Our target is the AbiEi antitoxin C-terminal domain-containing protein from Demequina sp. PMTSA13.

Here is its sequence: MLLVHSTEIGAASYGRALREGTLVPLTRSIATPLDIPLSPGLRALALADQVPDAAVVTGLTGLWIMGAAALPLDIDVLRRTGSPHVARSSTAIERVRIHAGNPGILPPRRVGTLLVASAPRCVADALRWSSLGTAITASWNALCAALVDDRTVRAELEHTPRDRTRRRADNAWAAVEEAFGQRAGHDSLLRAA

And here is the minibinder we start from: MKRFEFEILEDDFKDFLIKILRKILGLSESDAEKIYERISGVSEDDDKFLSFRIGGKEIFILVVRAENKVFIIISDDDNIYVIRIRYRK

Predicted complex (target, then binder):
Amino acid sequence: MLLVHSTEIGAASYGRALREGTLVPLTRSIATPLDIPLSPGLRALALADQVPDAAVVTGLTGLWIMGAAALPLDIDVLRRTGSPHVARSSTAIERVRIHAGNPGILPPRRVGTLLVASAPRCVADALRWSSLGTAITASWNALCAALVDDRTVRAELEHTPRDRTRRRADNAWAAVEEAFGQRAGHDSLLRAA
Amino acid sequence: MKRFEFEILEDDFKDFLIKILRKILGLSESDAEKIYERISGVSEDDDKFLSFRIGGKEIFILVVRAENKVFIIISDDDNIYVIRIRYRK
Repeated sequence: MLLVHSTEIGAASYGRALREGTLVPLTRSIATPLDIPLSPGLRALALADQVPDAAVVTGLTGLWIMGAAALPLDIDVLRRTGSPHVARSSTAIERVRIHAGNPGILPPRRVGTLLVASAPRCVADALRWSSLGTAITASWNALCAALVDDRTVRAELEHTPRDRTRRRADNAWAAVEEAFGQRAGHDSLLRAA
Repeated sequence: MKRFEFEILEDDFKDFLIKILRKILGLSESDAEKIYERISGVSEDDDKFLSFRIGGKEIFILVVRAENKVFIIISDDDNIYVIRIRYRK
């Protein structure tokens, strides 16, 4: 009732419902009736079958759950070291990328049945692993929505390994945060060199 | 990865932006002028994200308008260019 999967009603009926606007897409294969409010819980429910047990959703995927990003092509998750791998079916439309890594400084939160990394950790991982322009856009949206701030994102970035992806993310975050601080005279007192 | 920063006056912006796009990002003059026109068409009330695919590479531009300046971030996969434009009013 809350979710309609394309395989449940067939591709033709699903496509018609999307074109007519009676279904609103959440993922490429799952939609919700128009009268159901979008929410983090609903987005998490749409991904539940795609996310491995004990994995923590992060990156652009976590930001999408929170409403700060569009649905990414890949579903990014953190897997604890030593957890069994569960390969996703090659017939799944959404691709899952499984990253080994620590859970971050801020604890993950449960959204429906999923564990989702903190918004600052999701920003850090998006800037490290996703296309830079898409990650910058999502970081900007997260700042505008007050999901993150400079201190918490920097702390999460400093907790990640020192490598090329960390350097890329550090540079991108500095640019985005500076641009945000310039917006409408926002917070000049917090702009230390 | 490197971060490059520039501060310029509004009157110099068009020539400077076209120079950056042509010399550093390798765009044709025609493509650079089209990008300038799209940036110039951004409303003062809106933030604008633009993307372009050139030679298999994605170039992303974020235009952020503040009350007394415009802030532009241009990124490719390797570098970030920050351009600050001051307006006289």

Nothing here is measured: every structure and every outcome is a computed prediction.

## Candidate 1: Asp77Tyr

We begin in a binder loop, where Asp77 just grazes the target's Arg168. With Asp77Tyr, predicted affinity decreases, so the starting sequence remains our working design. The variant cannot be placed confidently on the target, leaving no contacts to inspect. Perhaps this loop has little room for a ring.

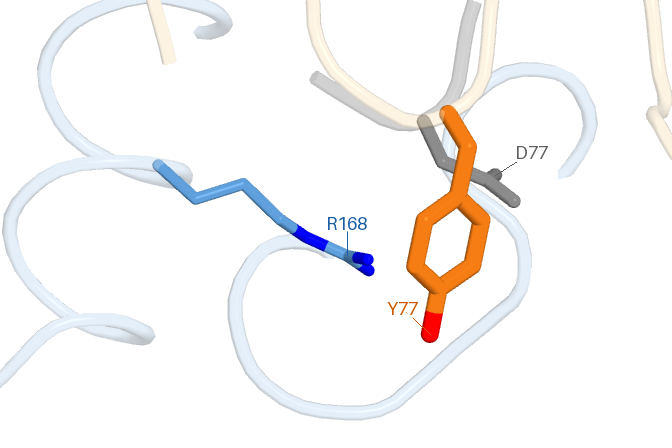
Asp77Tyr beside the target's Arg168, with the old side chain gray, the new one orange and the target blue. Here and below, any dashes link polar atoms that lie close in one sampled model; some don't hold up in repeat predictions, and the text doesn't count them.

## Candidate 2: Phe49Leu and Phe71Leu

Now two rings become leucines. On binder strand 2, Phe49 brushes the target's Thr137; on strand 4, Phe71 rests against the target's Glu178, Ala179 and Gln182. The modelled grip neither tightens nor loosens appreciably, and we keep the working design.

Leu49 settles against Thr137, while Leu71 gives up Gln182, which the binder's Ala66 picks up. These small gains and losses may cancel.

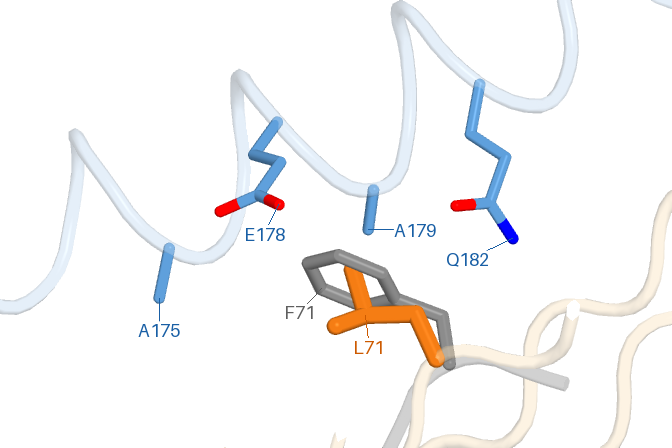
Phe71Leu with the target's Ala175, Glu178, Ala179 and Gln182.

## Candidate 3: Ile80Lys

Ile80, on binder strand 5, nestles against the target's Leu132 and Ala172. The predicted effect of Ile80Lys is unfavorable for binding, so isoleucine stays. No reliable pose emerges, but both of those target side chains are nonpolar, and a charge probably sits poorly against them.

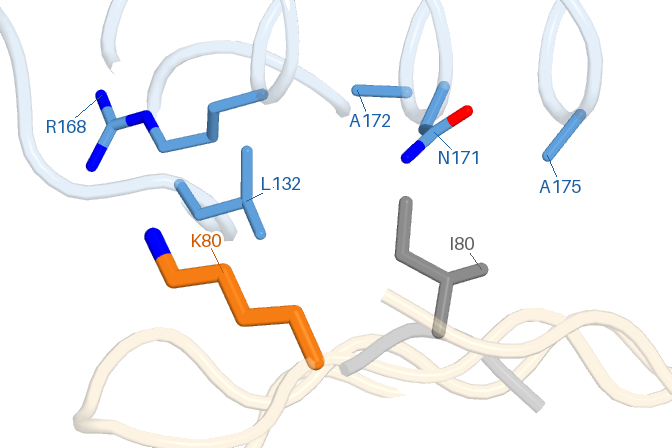
Ile80Lys laid onto the earlier design's pose, with the target's Leu132, Asn171 and Ala172.

## Candidate 4: Leu62Tyr and Asp78Tyr

Leu62, on binder strand 3, leans on the target's Trp140, while the binder's loop residue Asp78 has no lasting contact. Make both tyrosine, and computed affinity falls below that of the working design, so we take neither. The binding arrangement becomes uncertain. Crowding beside Trp140 is plausible, though we cannot separate the mutations.

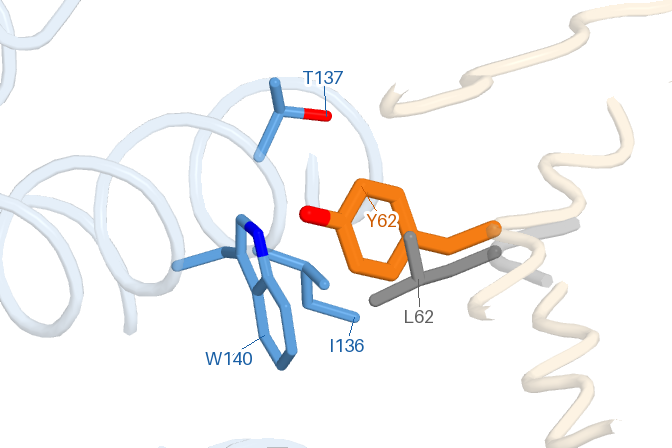
Leu62Tyr with the target's Ile136, Thr137 and Trp140.

## Candidate 5: Phe71Met and Ile73Phe

Both mutations lie on binder strand 4, facing a target helix: Phe71 covers its Glu178, Ala179 and Gln182, and Ile73 meets its Ala175. The predicted grip loosens, and we drop the pair. There is no trustworthy pose to read. A ring at 73 may be too bulky against the helix, although the methionine could also contribute.

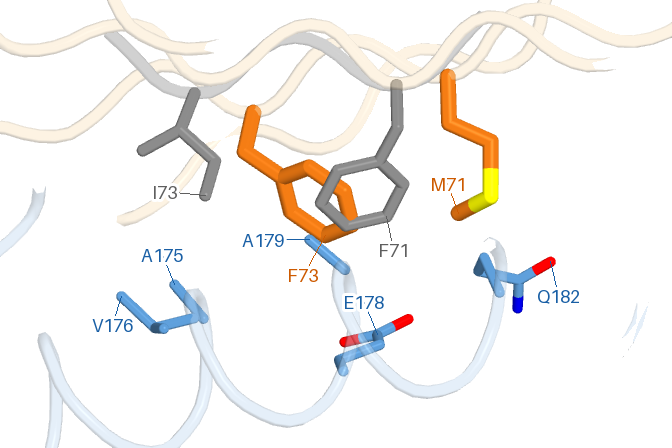
Phe71Met and Ile73Phe with the target's Ala175, Glu178, Ala179 and Gln182.

## Candidate 6: Ala66Arg

On binder strand 3, Ala66 only skims the target's Gln182, Arg183 and Ala184. The computed effect of Ala66Arg is favorable for binding, and this becomes our working design.

Arg66 lies against the target's Arg183, although both are positive. Arginines can associate through their long chains and flat ends, so the added contact may outweigh the repulsion. Elsewhere, the binder's Phe49 gains the target's Ile136, its Glu5 is no longer near the like-charged target Glu178, and its Met1 loses target Arg168.

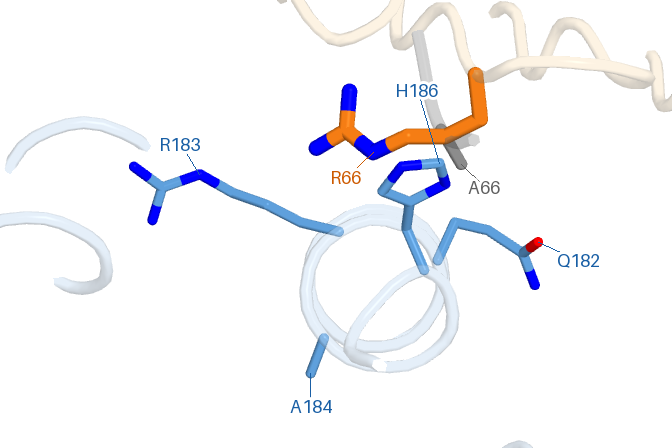
Ala66Arg with the target's Gln182, Arg183, Ala184 and His186.

## Candidate 7: Phe49Met

Back on binder strand 2, Phe49 now touches the target's Ile136, Thr137 and Trp140. With Phe49Met, predicted affinity increases, and we carry it forward.

Met49 holds Thr137 and Trp140, while the binder's Phe60 takes over Ile136. The gain comes despite a lost hydrogen bond between binder Lys69 and target Gln182. A flexible, nonpolar chain may simply fit this patch better than a rigid ring.

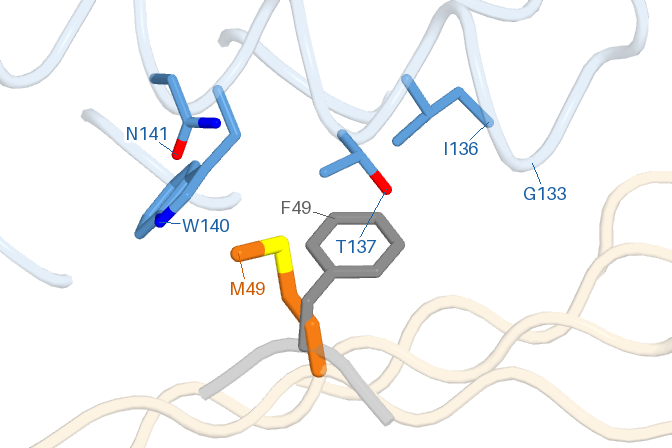
Phe49Met with the target's Ile136, Thr137 and Trp140.

## Candidate 8: Ser51Asn and Phe71Val

Ser51, on binder strand 2, has no regular partner, and binder Phe71 currently sits against the target's Glu178 and Ala179. With asparagine and valine in their places, the expected grip is about the same, so the working design stands.

Asn51 only brushes the target's Gly133 and Thr137. Val71 meets target Ala179 and Gln182, and the binder's Met1, Val64 and Ile73 gain contacts along that helix, perhaps compensating for the missing ring.

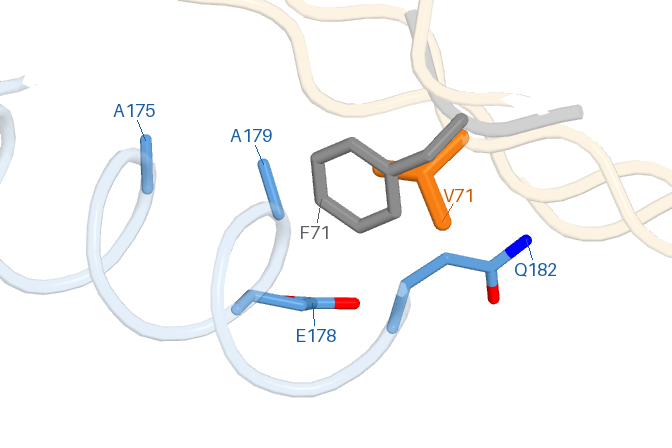
Phe71Val with the target's Ala175, Glu178, Ala179 and Gln182.

## Candidate 9: Glu5Met

Glu5, on binder strand 1, makes no persistent contact at this point. Glu5Met is predicted to be unfavorable for binding, and we leave it behind.

Met5 hardly reaches the target's Glu178, and the binder's Arg3 loses its salt bridge to that residue, taking over target Asn171 from binder Ile80. The lost bridge may explain the result, even though binder Met1 gains contacts. Notice that a residue can matter without touching the target.

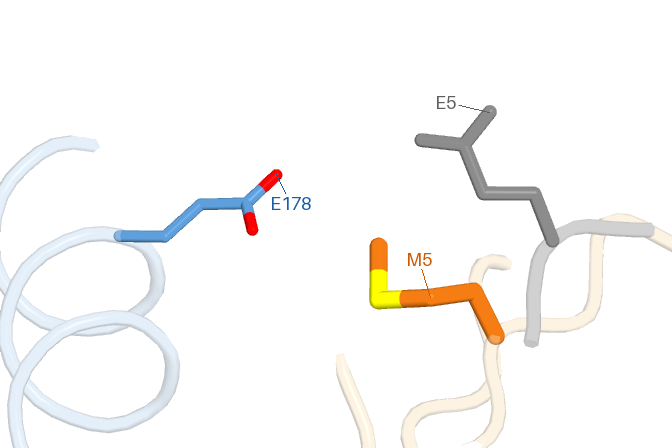
Glu5Met near the target's Glu178, with the old binder laid onto the new pose.

## Candidate 10: Glu5Lys and Ile73Phe

Here we reverse the charge of the binder's Glu5, still without a partner, and put a ring in place of Ile73, opposite the target's Ala175. Predicted affinity drops sharply, and neither mutation is kept. No dependable complex appears. Ile73Phe is shared with candidate 5, which makes crowding a suspect, but neither candidate isolates it.

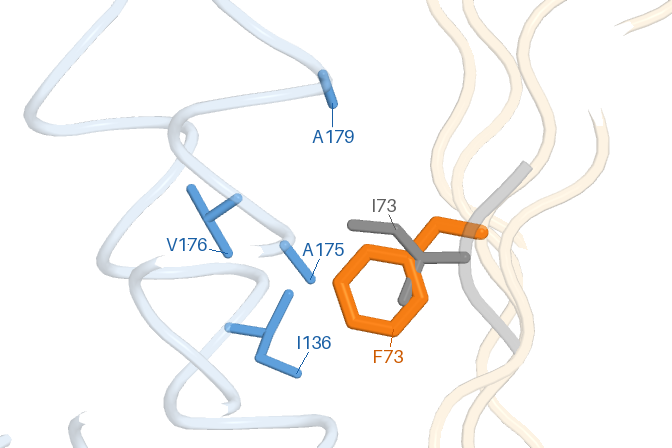
Ile73Phe with the target's Ile136, Ala175, Val176 and Ala179.

## Candidate 11: Arg3His, Ile73Trp and Ser75Tyr

On binder strand 1, Arg3 forms the salt bridge with target Glu178. On strand 4, Ile73 meets target Ala175, and Ser75 lightly touches target Leu132 and Ile136. With all three mutated, the modelled grip loosens greatly, and we keep what we had.

The pose is unresolved. Histidine probably cannot sustain the bridge, and large rings on strand 4 may hold the sheet away from the target.

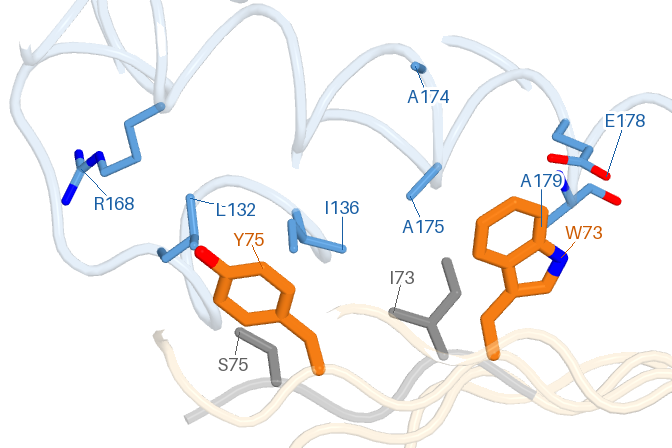
Ile73Trp and Ser75Tyr with target residues including Leu132, Ile136, Ala175 and Ala179.

## Candidate 12: Met1Lys

At the binder's very start, the loop residue Met1 rests on the target's Asn171. The computed effect of Met1Lys is unfavorable for binding, so methionine stays. Lys1 finds no stable partner, although binder Phe60 gains target Thr137. The charged chain presumably prefers water to this surface.

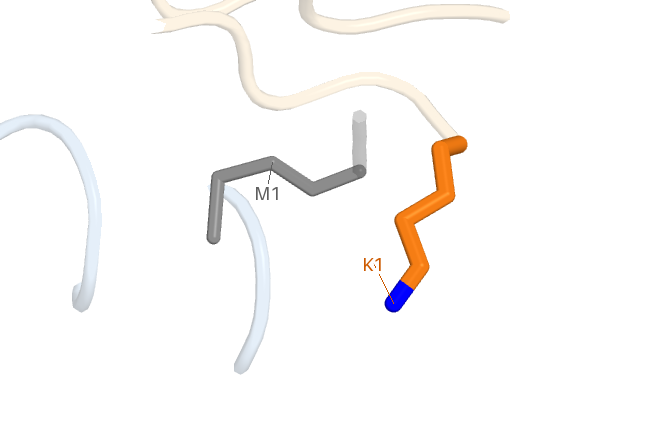
Met1Lys, with the old binder laid onto the new pose and no target residue near enough to draw.

## Candidate 13: Lys69Arg and Ile73Val

On binder strand 4, Lys69 has a backbone hydrogen bond with the target's Gln182, and Ile73 still meets target Ala175. With arginine and valine there, predicted affinity rises, and both join the working design.

Arg69 hydrogen-bonds to the backbone and side chain of Gln182, while Val73 keeps Ala175 with less bulk. Contacts also shift elsewhere: binder Met1 gains target Leu132 and Arg168, and binder Arg3 bonds to the backbone of target Asn171, while binder Phe60 and Ile80 give up some packing. Either mutation, or both, could be responsible.

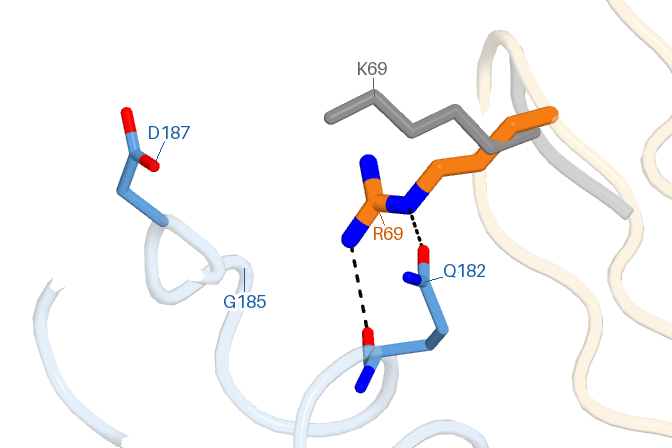
Lys69Arg with the target's Gln182, Gly185 and Asp187.

## Candidate 14: Met49Lys

The binder's Met49 now lies across the target's Ile136, Thr137 and Trp140. The predicted grip of the Met49Lys variant loosens dramatically, so we retain methionine.

Lys49 keeps Trp140 and hydrogen-bonds to target Asn141, but leaves Ile136 and Thr137; binder Arg3 also loses its bond to target Asn171. A new hydrogen bond apparently cannot pay for lost packing and a charge on this largely nonpolar patch.

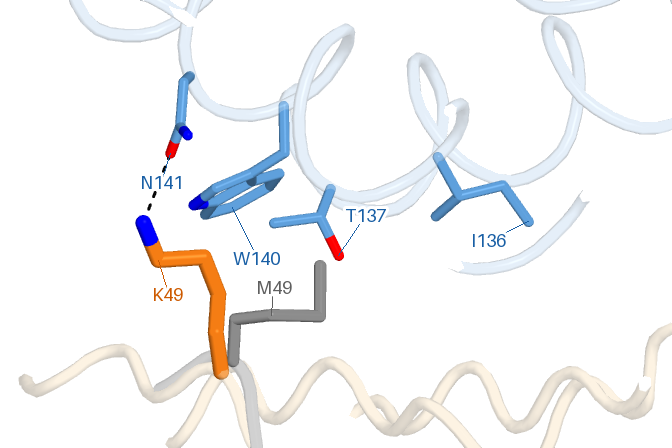
Met49Lys with the target's Ile136, Thr137, Trp140 and Asn141.

## Candidate 15: Leu62Phe

Leu62, on binder strand 3, now touches both Trp140 and Ala179 of the target. Leu62Phe is predicted to be strongly unfavorable for binding, and leucine stays. We get no convincing pose, but this time the mutation stands alone. Together with the earlier tyrosine, it suggests a space that suits leucine and cannot take a ring.

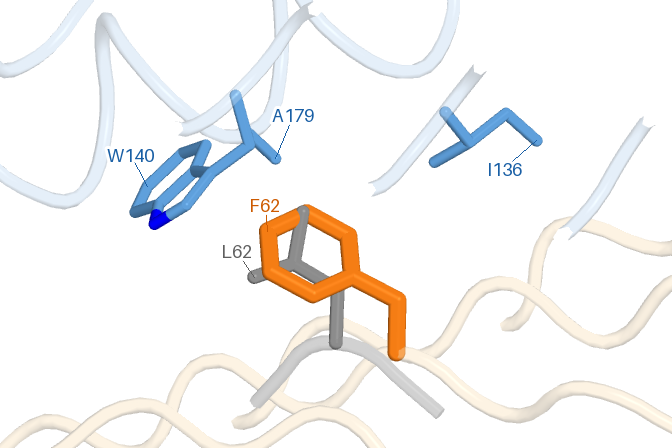
Leu62Phe with the target's Ile136, Trp140 and Ala179.

## Candidate 16: Ile8Val, Ser75Ala and Asp77Gly

Three binder side chains shrink. Ile8, on strand 1, has no consistent contact; Ser75, on strand 4, sits against the target's Leu132; and Asp77, in the loop, grazes that same leucine. Computed affinity increases, and we adopt all three.

The new residues touch little: Val8 remains unengaged, Ala75 skims target Gly133 and Ile136, and Gly77 brushes Leu132. But binder Asp78 gains a salt bridge with target Arg168, and binder Ile80 regains target Asn171, as Met1 and Arg3 lose their gains from candidate 13. Glycine may let the loop reposition Asp78, though no single mutation can claim the credit.

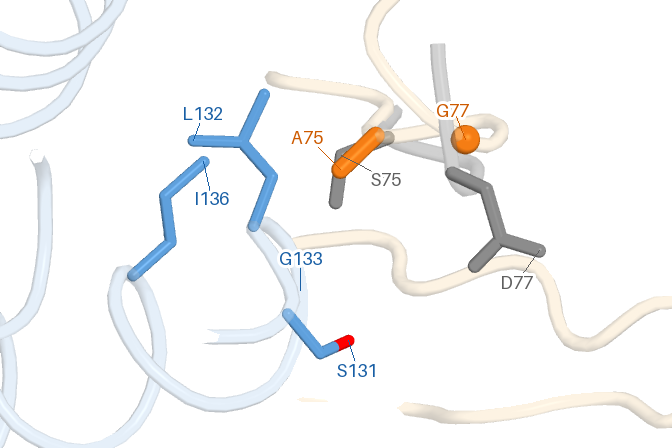
Ser75Ala and Asp77Gly with the target's Ser131, Leu132, Gly133 and Ile136.

## Candidate 17: Arg66Asp and Arg84Glu

Now consider two charge reversals. Binder Arg66 lies along the target's Arg183 and hydrogen-bonds to its backbone, while Arg84, on binder strand 5, forms a salt bridge with target Glu178. The modelled grip loosens, so both arginines stay.

You might expect Asp66 to pair with Arg183, but it makes no lasting contact, perhaps because it is too short. Glu84 loses the bridge and merely grazes target Gln182. Either loss could matter, despite a new contact between binder Met1 and target Ala175.

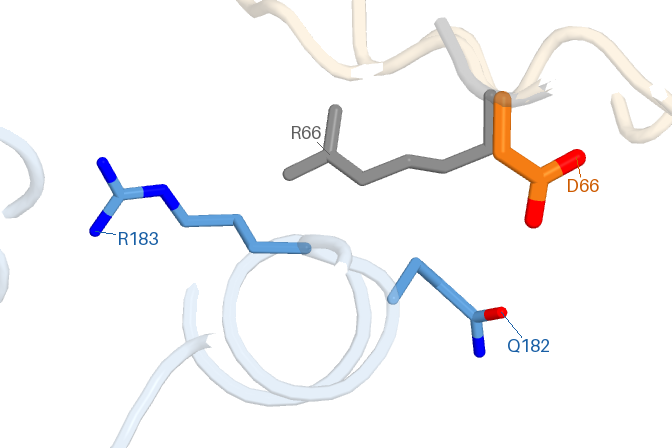
Arg66Asp with the target's Gln182 and Arg183.

## Candidate 18: Val73Glu

Val73, on binder strand 4, rests against the target's Ala175. The predicted effect of Val73Glu is severely unfavorable for binding, and valine remains. The variant has no credible placement. Glutamate would probably bury a charge against a nonpolar surface, near the target's already negative Glu178.

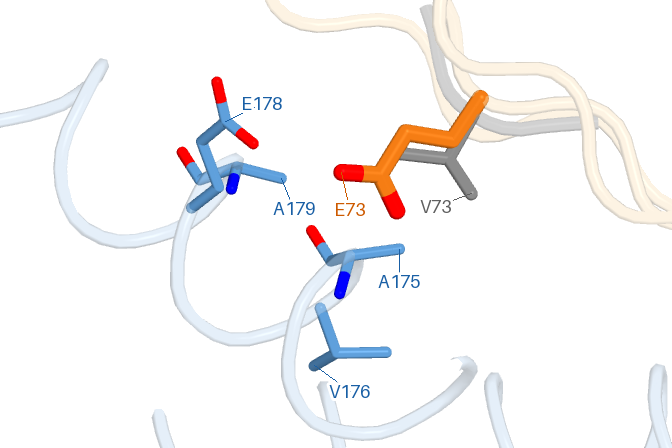
Val73Glu laid onto the earlier design's pose, with the target's Ala175, Val176, Glu178 and Ala179.

## The resulting design

The best design overall is candidate 16, carrying Ile8Val, Phe49Met, Ala66Arg, Lys69Arg, Ile73Val, Ser75Ala and Asp77Gly. It is predicted to bind far better than the start, with a confidently modelled interface.

Here is its sequence: MKRFEFEVLEDDFKDFLIKILRKILGLSESDAEKIYERISGVSEDDDKMLSFRIGGKEIFILVVRRENRVFIVIADGDNIYVIRIRYRK

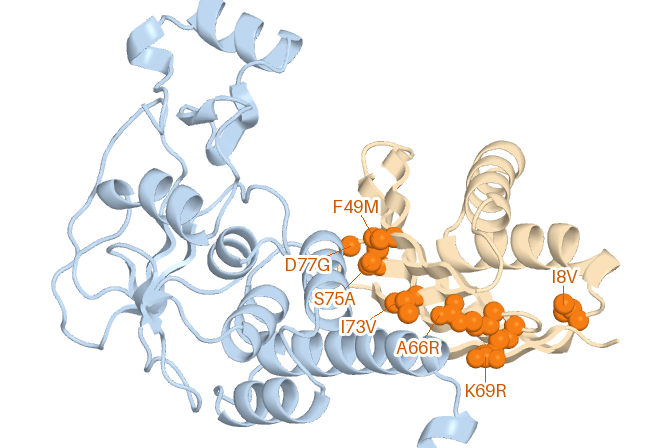
The whole final complex, with the target pale blue, the binder pale orange and side chains that differ from the start as orange spheres.

So what does this target want? The predictions favor a sheet that lays moderately sized, nonpolar side chains against its helices. That means the binder's Met49 on target Ile136 and Thr137, Leu62 and Val64 on target Trp140 and Ala179, Val73 on target Ala175, and Ile80 on target Leu132 and Ala172. Binder position 71 seems more forgiving, accepting leucine or valine in the pairs tried.

Around that core, the predictions favor polar partners: binder Arg3 and Arg84 for target Glu178, binder Arg69 for target Gln182, binder Asp47 and Arg66 for target Arg183, and binder Asp78 for target Arg168. Small residues at binder positions 75 and 77 are favored too, though, like Arg69 and Val73, they are tested only in combination.

On the binder, the predictions argue against charges at 49, 73 and 80, lysine at 1, rings at 62 and 77, and probably rings at 73. They also favor keeping Glu5, and preserving the salt bridges to the target's Glu178.